# Minibinder replacements against an Ornatilinea apprima protein

The target was the mycothiol-dependent maleylpyruvate isomerase metal-binding domain-containing protein from Ornatilinea apprima.

Target sequence: MGNHRMTARSERFSQLEQSVTHLLEVMDSLPDPLLEVYPGWSAKDVLGHLVGWHESFARNTRDLSLGVQPKPLKGRLQDLNDQFAAESRVLDVPALAARLRAAQTLLGEHILNPRVEIIPYRVGSRSYSPEDHLEIVRQHILHHIGDIQKVVGRQARRAAQN

Starting binder: MSLEERFAAAFGGEEAERLAERILRRLSASRAYRAEGRFLIRKVMELSIRGETRRAVEGLREYVREMEPETEEDRALKEDIEEIIAIVERA

Predicted complex (target, then binder):
């Protein structure tokens, strides 16, 4: 018997995997991972921010898959985002990439378990189906890739004019 | 035809399209709200086009209540999201 939700979940997980791979290829190709992409945030800060949320997603999914009550992150979004960026500053890109890959692997071990139905995002915020949660994370990664590449393109054009 | 254009055709024309585009730009600039907010805004447009406006508005209204903006930019974002909810509800 086919399960349209499980087919969609599997497809969305595969799409997320591709976006993680693409992000890490982009990060690996940067001449300077400290390139400022947003005011006060380098490309490496963006990676650290994404790692923190990816790890939370994977842990919550694992806990639900094992029948354990998850402990979603608690705090204001602005504070959590700044905390993840700041924590990444003591690590290099290879270390952050390894954490992201480990989180993606952990997610893959649990996300297709039919016991996983609603995954919390953050204390005091909405919870999402696995299909929606996968799509949120994928779109977020792709958006940041686009912004990083725009800044790289602007930098390359300025260098060519000099 | 883009999602924003399809939404606009159903819900207030060029004004709604410009508002949707502005919201997506503000979300892209918001470190606090971009991930969840971008998904929810696109979902609202998709559901509204399909005639599922009650479901669309419910989710986005709940999200807006959860927003606690600390910057002028994020406050403007919240106001814009409240306006697009109003557009969908009027239609």
């Amino acid at each position: 018997m086919g399960n349209h939700r499980m087919t969609a979940r599997s497809e969305r997980f595969s799409q997320l995997e591709q976006s993680v791979t693409h992000l890490l290829e982009v990060m690996d190709s940067l001449p300077d991972p400290l390139l400022e992409v947003y005011p006060g945030w380098s490309a490496k800060d963006v990676l650290g921010h994404l790692v923190g949320w990816h790890e939370s997603f994977a842990r919550n999914t694992r806990d639900l898959s094992l029948g354990v009550q998850p402990k979603p992150l608690k705090g204001r979004l602005q504070d959590l985002n700044d905390q993840f960026a700041a924590e990444s500053r003591v690590l290099d890109v290879p270390a952050l990439a390894a954490r992201l890959r480990a989180a993606q692997t952990l997610l893959g071990e649990h996300i297709l378990n039919p016991r996983v139905e609603i995954i919390p995002y953050r204390v005091g915020s909405r919870s999402y189906s696995p299909e929606d949660h996968l799509e949120i994370v994928r779109q977020h990664i792709l958006h940041h890739i686009g912004d990083i590449q725009k800044v790289v393109g602007r930098q390359a054009r300025r260098a060519a004019q000099n | 035809m883009s999602l924003e254009e399809r939404f606009a055709a159903a819900f207030g024309g060029e004004e709604a399209e410009r508002l949707a585009e502005r919201i997506l730009r503000r979300l892209s600039a918001s470190r606090a709200y971009r991930a969840e907010g971008r998904f929810l805004i696109r979902k609202v447009m998709e559901l509204s086009i399909r005639g599922e406006t009650r479901r669309a508005v419910e989710g986005l209204r709940e999200y807006v209540r959860e927003m606690e903006p600390e910057t002028e930019e994020d406050r403007a974002l919240k106001e814009d999201i409240e306006e697009i909810i109003a557009i969908v509800e009027r239609a």

Nothing was measured in the lab: the structures were predicted, and each effect was judged by computation.

## Step 1. R34→I, A35→E, K43→M

This variant was predicted to be a severely compromised binder relative to the template (the best design so far, here the starting binder). All three positions lay in binder helix 3. R34 had hydrogen-bonded to target Y38 and H144, A35 had rested against target H140, and K43 had formed a salt bridge with target D132. Isoleucine and methionine cannot make those polar bonds, and glutamate needs more room than alanine. The variant could not be placed reliably on the target, and no single replacement could be blamed.

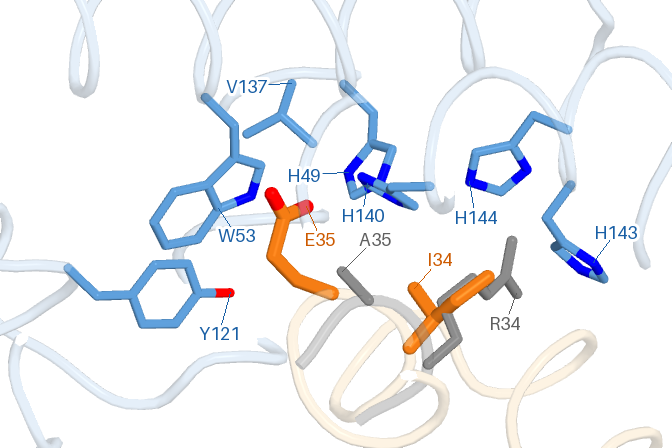
A35→E and R34→I near target H49, H140, H143 and H144, with old side chains gray, new ones orange and target residues blue. The close-ups each come from a single predicted structure, whose polar contacts are dashed; the text goes by what most predictions agree on, which may be fewer bonds.

## Step 2. A35→I, E36→Q

When these replacements were introduced into the template, predicted binding declined sharply. Binder E36 had lain against target Y121 and Y128 and hydrogen-bonded to S125 and Y128. Glutamine keeps that shape but loses the charge, while isoleucine at 35 might crowd target H140. With no dependable model of the complex, either explanation remained possible.

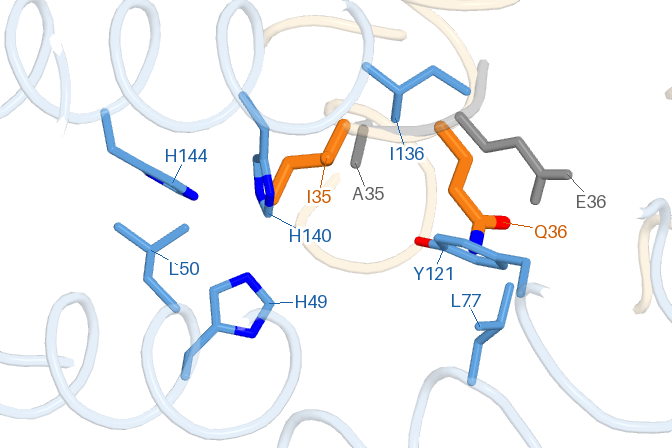
E36→Q and A35→I, overlaid on the earlier pose, near target Y121, I136 and H140.

## Step 3. E62→D

E62→D was evaluated for its effect on predicted binding, and the call was neutral. In binder helix 4, E62 had leaned on target R126 and formed a salt bridge with it. The shorter aspartate made no lasting contact, and binder E66 also let go of target S125. These contacts seemed dispensable here. The template kept E62.

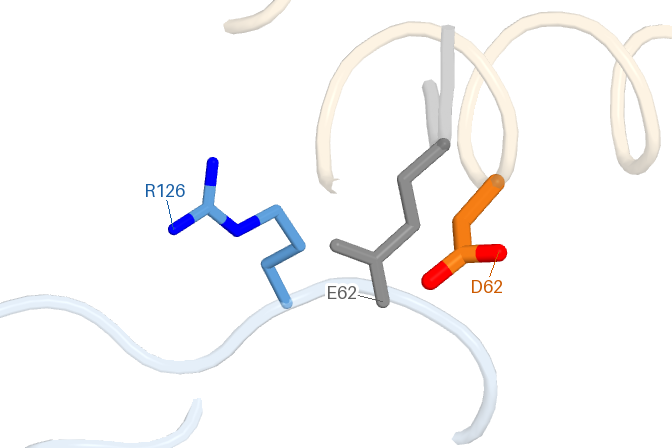
E62→D beside target R126.

## Step 4. D74→E

The D74→E variant was predicted to bind the target more tightly than the template did. D74, in binder helix 5, had made no consistent contact, and the longer glutamate only grazed target Q78. Elsewhere, binder R34 gained a salt bridge with target D147, while binder E66 lost its hydrogen bond to target S125. The benefit may have been indirect, or may have reflected glutamate's greater helix propensity. E74 entered the template.

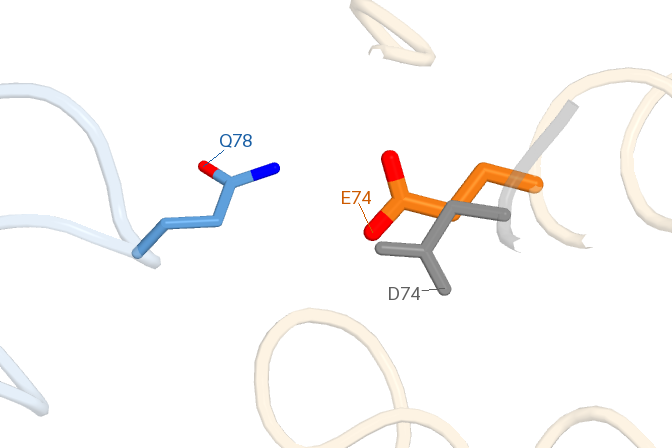
D74→E near target Q78.

## Step 5. F39→Q

F39→Q was likely a major setback for modelled binding. From binder helix 3, the F39 ring had covered target D132, E135 and I136, and without it no credible bound arrangement emerged. Polar, flexible glutamine probably could not replace a broad nonpolar face against the isoleucine and the carbon stems of the acidic side chains.

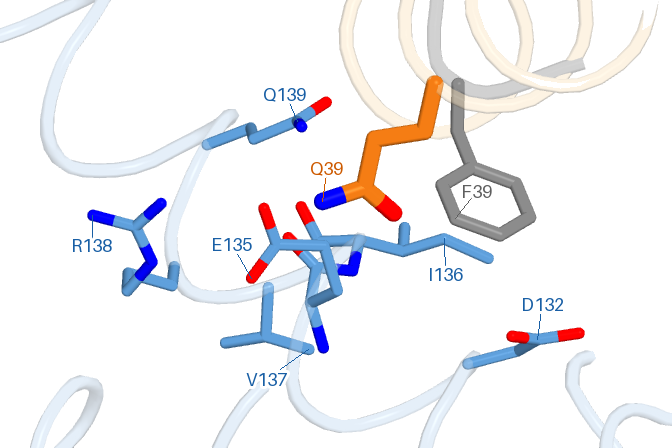
F39→Q, overlaid on the earlier pose, near target D132, E135 and I136.

## Step 6. L40→W

Compared with the template, the binder carrying L40→W showed a loss of predicted affinity. L40, in binder helix 3, had only brushed target R126 and Y128. Tryptophan pressed against both and hydrogen-bonded to Y128, and binder G59 and E66 gained hydrogen bonds to R126. However, binder R34 lost its hydrogen bond to target Y38 and its salt bridge with D147. The large ring may have shifted the helix, gaining local contact at a cost elsewhere. L40 stayed.

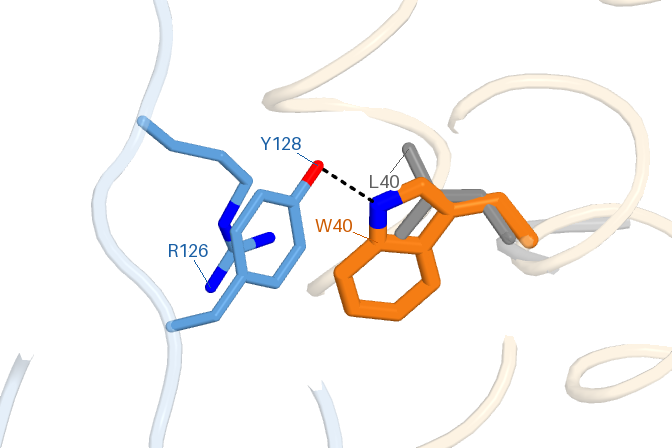
L40→W beside target R126 and Y128.

## Step 7. R34→M, E36→L, E70→S

This variant behaved in the prediction as a much weaker binder than the template. It gave up the side chains that had linked binder R34 to target Y38, H144 and D147, binder E36 to target Y128, and binder loop residue E70 to target R76. The model found no convincing way to dock it. Removing so many charged groups together was a plausible cause, though their separate roles were unresolved.

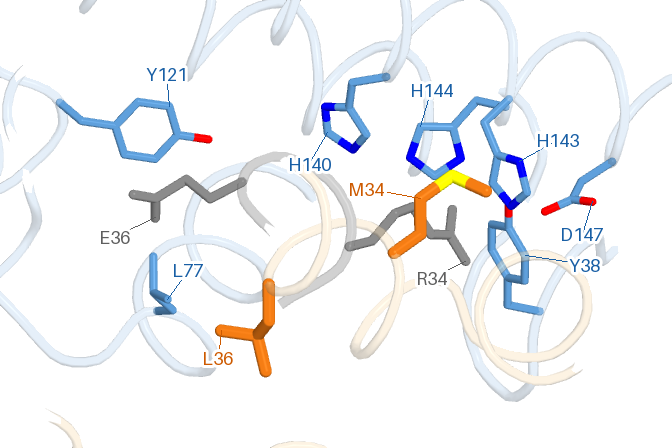
R34→M and E36→L, overlaid on the earlier pose, near target Y38, Y121, H144 and D147.

## Step 8. R34→E

When R34→E was introduced into the template, predicted binding improved. Arginine had engaged target Y38, H140, H144 and D147, whereas glutamate lay against target L77 and formed a salt bridge with R122. The preceding binder loop also changed partners: S30 met target Y38, R31 traded its hydrogen bond to the target P39 backbone for a salt bridge with D82, and Y33 moved from target L77 to H140.

Arginine was therefore not essential at 34, which cautioned against blaming its loss alone in steps 1 and 7. An acid apparently suited this region better, perhaps by reaching different partners. E34 was carried forward.

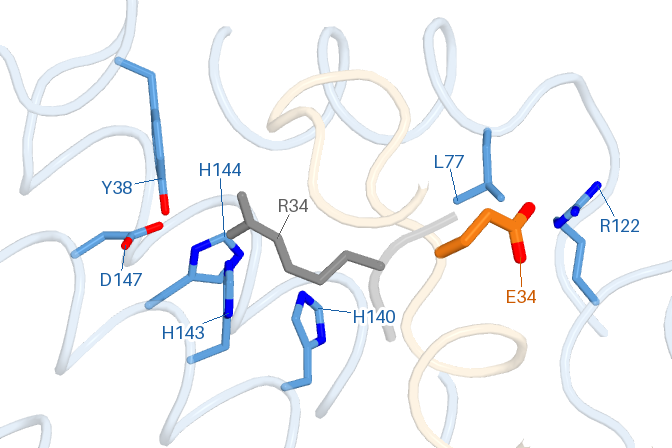
R34→E among target Y38, L77, R122, H140, H144 and D147.

## Step 9. S28→A, R42→E, E62→D

These replacements were evaluated together, and the predicted effect on binding was unfavorable. Binder positions 28 (helix 2) and 42 (helix 3) only skimmed target H143 and Q139, respectively, before and after. D62 lost the salt bridge with target R126. Several loop contacts from step 8 also disappeared, including binder R31 with target D82 and binder Y33 with target H140. E62→D alone had been neutral on an earlier template, so the other replacements or the changed context may have mattered. None was kept.

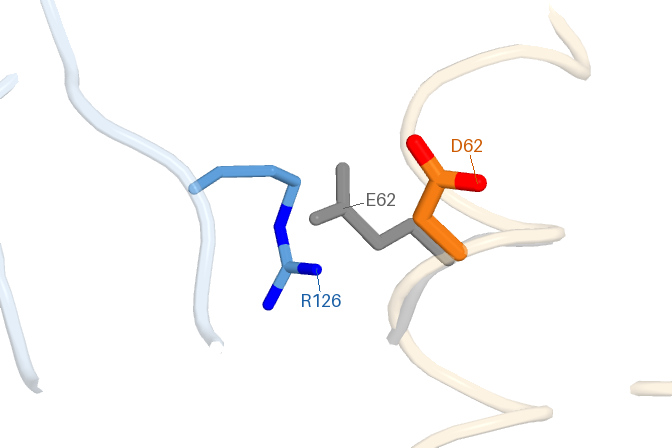
E62→D beside target R126, with the old binder overlaid on the new pose.

## Step 10. A35→P, R38→K, G59→Y

This variant was predicted to bind far less tightly than the template. The contacts did not explain the drop: binder P35 still met target H140, binder K38 gained a hydrogen bond to target H143, and binder Y59 made fuller contact with target R126 than glycine had. Proline might have strained the start of helix 3, or tyrosine crowded helix 4, but neither was tested alone. The template was unchanged.

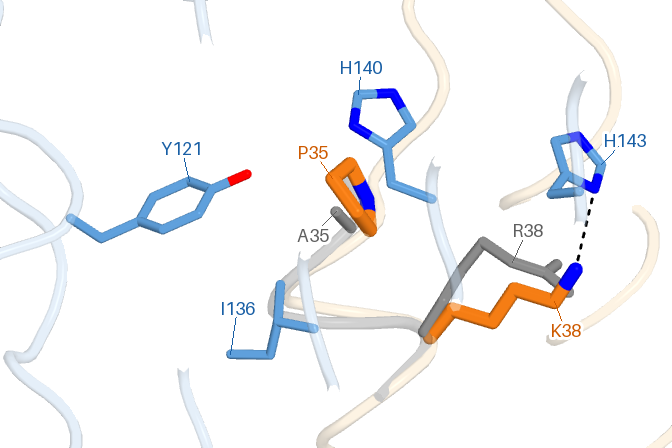
A35→P and R38→K near target I136, H140 and H143.

## Step 11. F39→Q

F39→Q, now on the template containing E34, was again likely a large setback for predicted binding. Binder F39 had still covered target D132, E135 and I136, and the glutamine variant again lacked a trustworthy placement. The same result on two templates strengthened the inference that this ring anchored the interface.

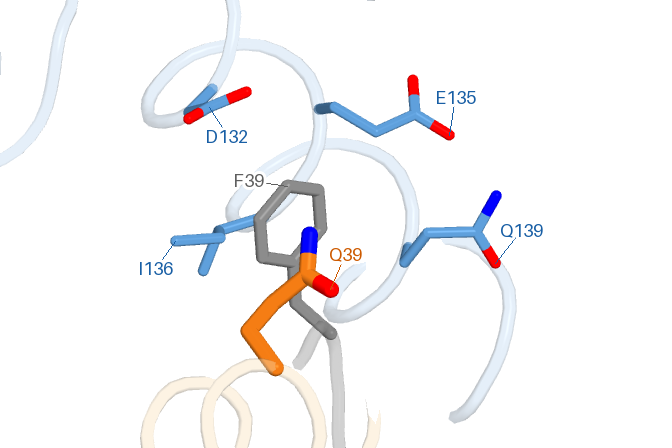
F39→Q near target D132, E135, I136 and Q139.

## Step 12. Y33→H, E62→K

Compared with the template, this binder showed a large loss of computed affinity. In the binder loop, the smaller H33 retained tyrosine's contacts with target H143 and H144 but not H140. Binder K62 still lay against target R126, with like charges in place of a salt bridge. Binder S30 lost target Y38, and the binder R31 backbone lost its hydrogen bond to target N81. Since merely losing the salt bridge had been tolerated in step 3, repulsion or a disturbed loop seemed likelier causes. Both replacements were dropped.

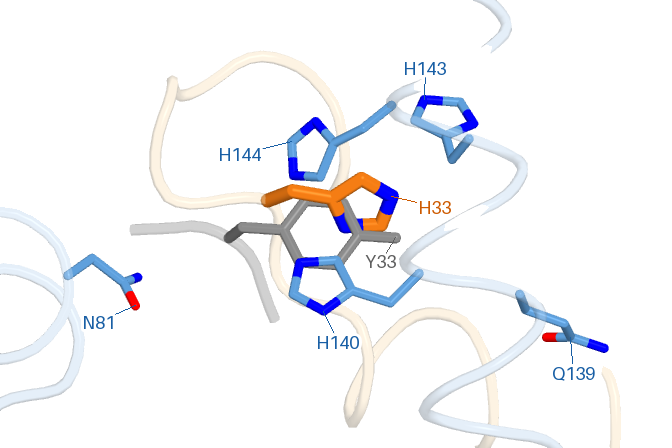
Y33→H near target H140, H143 and H144.

## Step 13. S30→N, S48→A, R54→G

This variant behaved as an improved binder in the prediction. Binder loop residue 30 lost its contact with target Y38, while positions 48 (helix 3) and 54 (helix 4) had no regular target partner before or after. Binder R31 took over target Y38, binder A32 settled against target L77, and binder E34 gained a hydrogen bond to target H49. In exchange, R31 left target D82, and binder Y33 left target H140 and H143. A better-seated loop may have explained the gain, though no replacement could be singled out. All three joined the template.

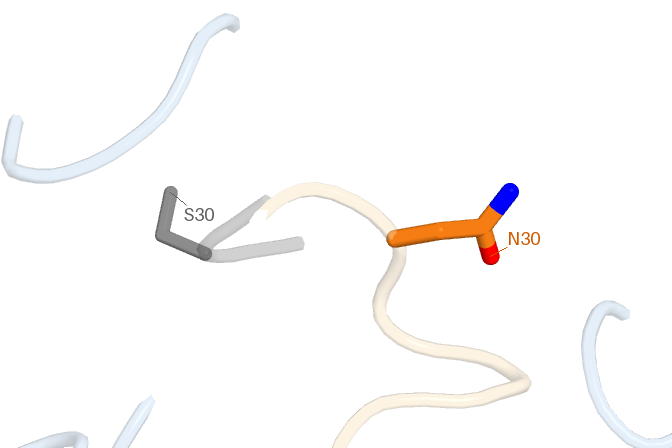
S30→N, with the old binder overlaid on the new pose and no target residue close enough to draw.

## Step 14. A10→R, V44→F

When this pair was introduced into the template, modelled binding improved. Position 10, in binder helix 1, stayed clear of the target. In helix 3, F44 made slight contact with target R126 where valine had made none, and neighboring binder L40 now rested against R126. The ring may have helped position that patch, but its effect was not isolated. Both were retained.

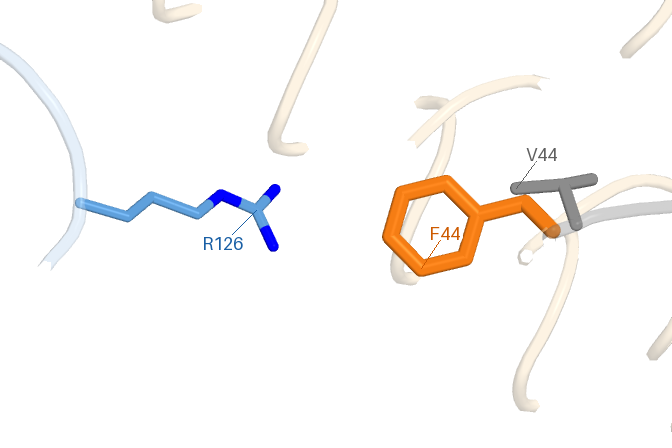
V44→F near target R126.

## Step 15. E17→R, I41→L, K78→R

This set was evaluated for its effect on predicted binding, and the call was favorable. The positions, in binder helices 2, 3 and 5, had no sustained target contact before or after, so the contacts offered no explanation. Changes in the binder's own stability or charge were possibilities. All three were kept.

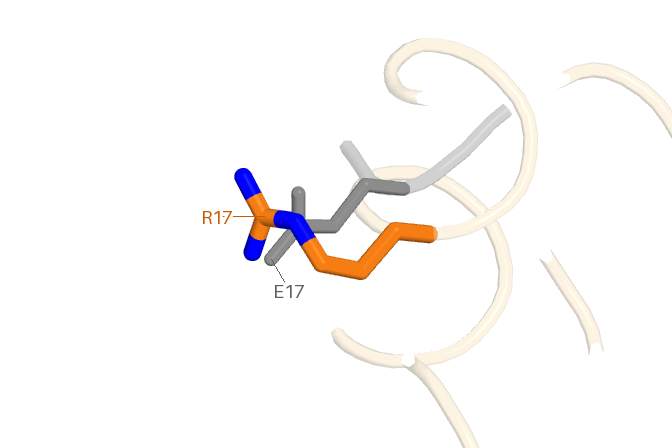
E17→R, with no target residue close enough to draw.

## The final design and what the target favored

The step 15 variant was the best overall, with a confidently modelled interface and far better predicted binding than the starting binder. It carried A10→R, E17→R, S30→N, R34→E, I41→L, V44→F, S48→A, R54→G, D74→E and K78→R.

Final binder: MSLEERFAARFGGEEARRLAERILRRLSANRAYEAEGRFLLRKFMELAIRGETGRAVEGLREYVREMEPETEEERALREDIEEIIAIVERA

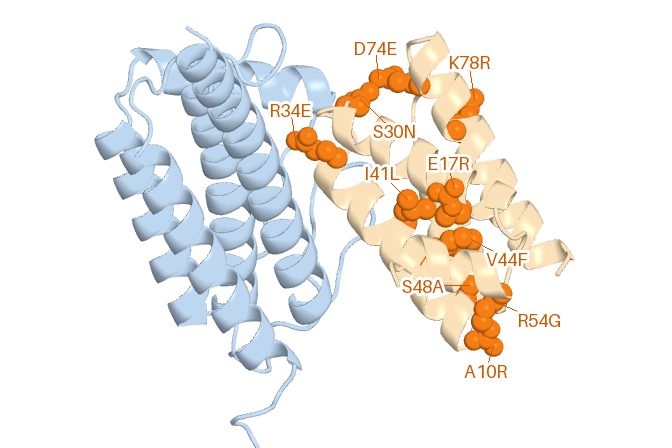
The final complex, with the target pale blue, the binder pale orange and side chains that differ from the start as orange spheres.

The predictions favored an interface built on binder helix 3. The clearest preferences were a nonpolar ring at F39, against target D132, E135 and I136, and an acid at E34, which finally hydrogen-bonded to target H49, H140, H143 and H144. A small A35 against target H140 and an acidic E36 bonded to target S125 and Y128 also appeared preferable, although both were only ever changed alongside other positions.

Around this core, binder R31 and A32 rested against target Y38, W41 and L77, and binder R38 against target H143. Binder K43 and E70 formed salt bridges with target D132 and R76. Binder L40, G59, E62 and E66 surrounded target R126, though the salt bridge from 62 had proved dispensable on an earlier template.

The predictions argued against glutamine at binder 39 and tryptophan at 40 and, less certainly, against proline or larger side chains at 35, loss of charge at 36 and a positive charge at 62. They favored preserving the helix 3 anchors while varying their surroundings, since extra contacts alone did not ensure a better design.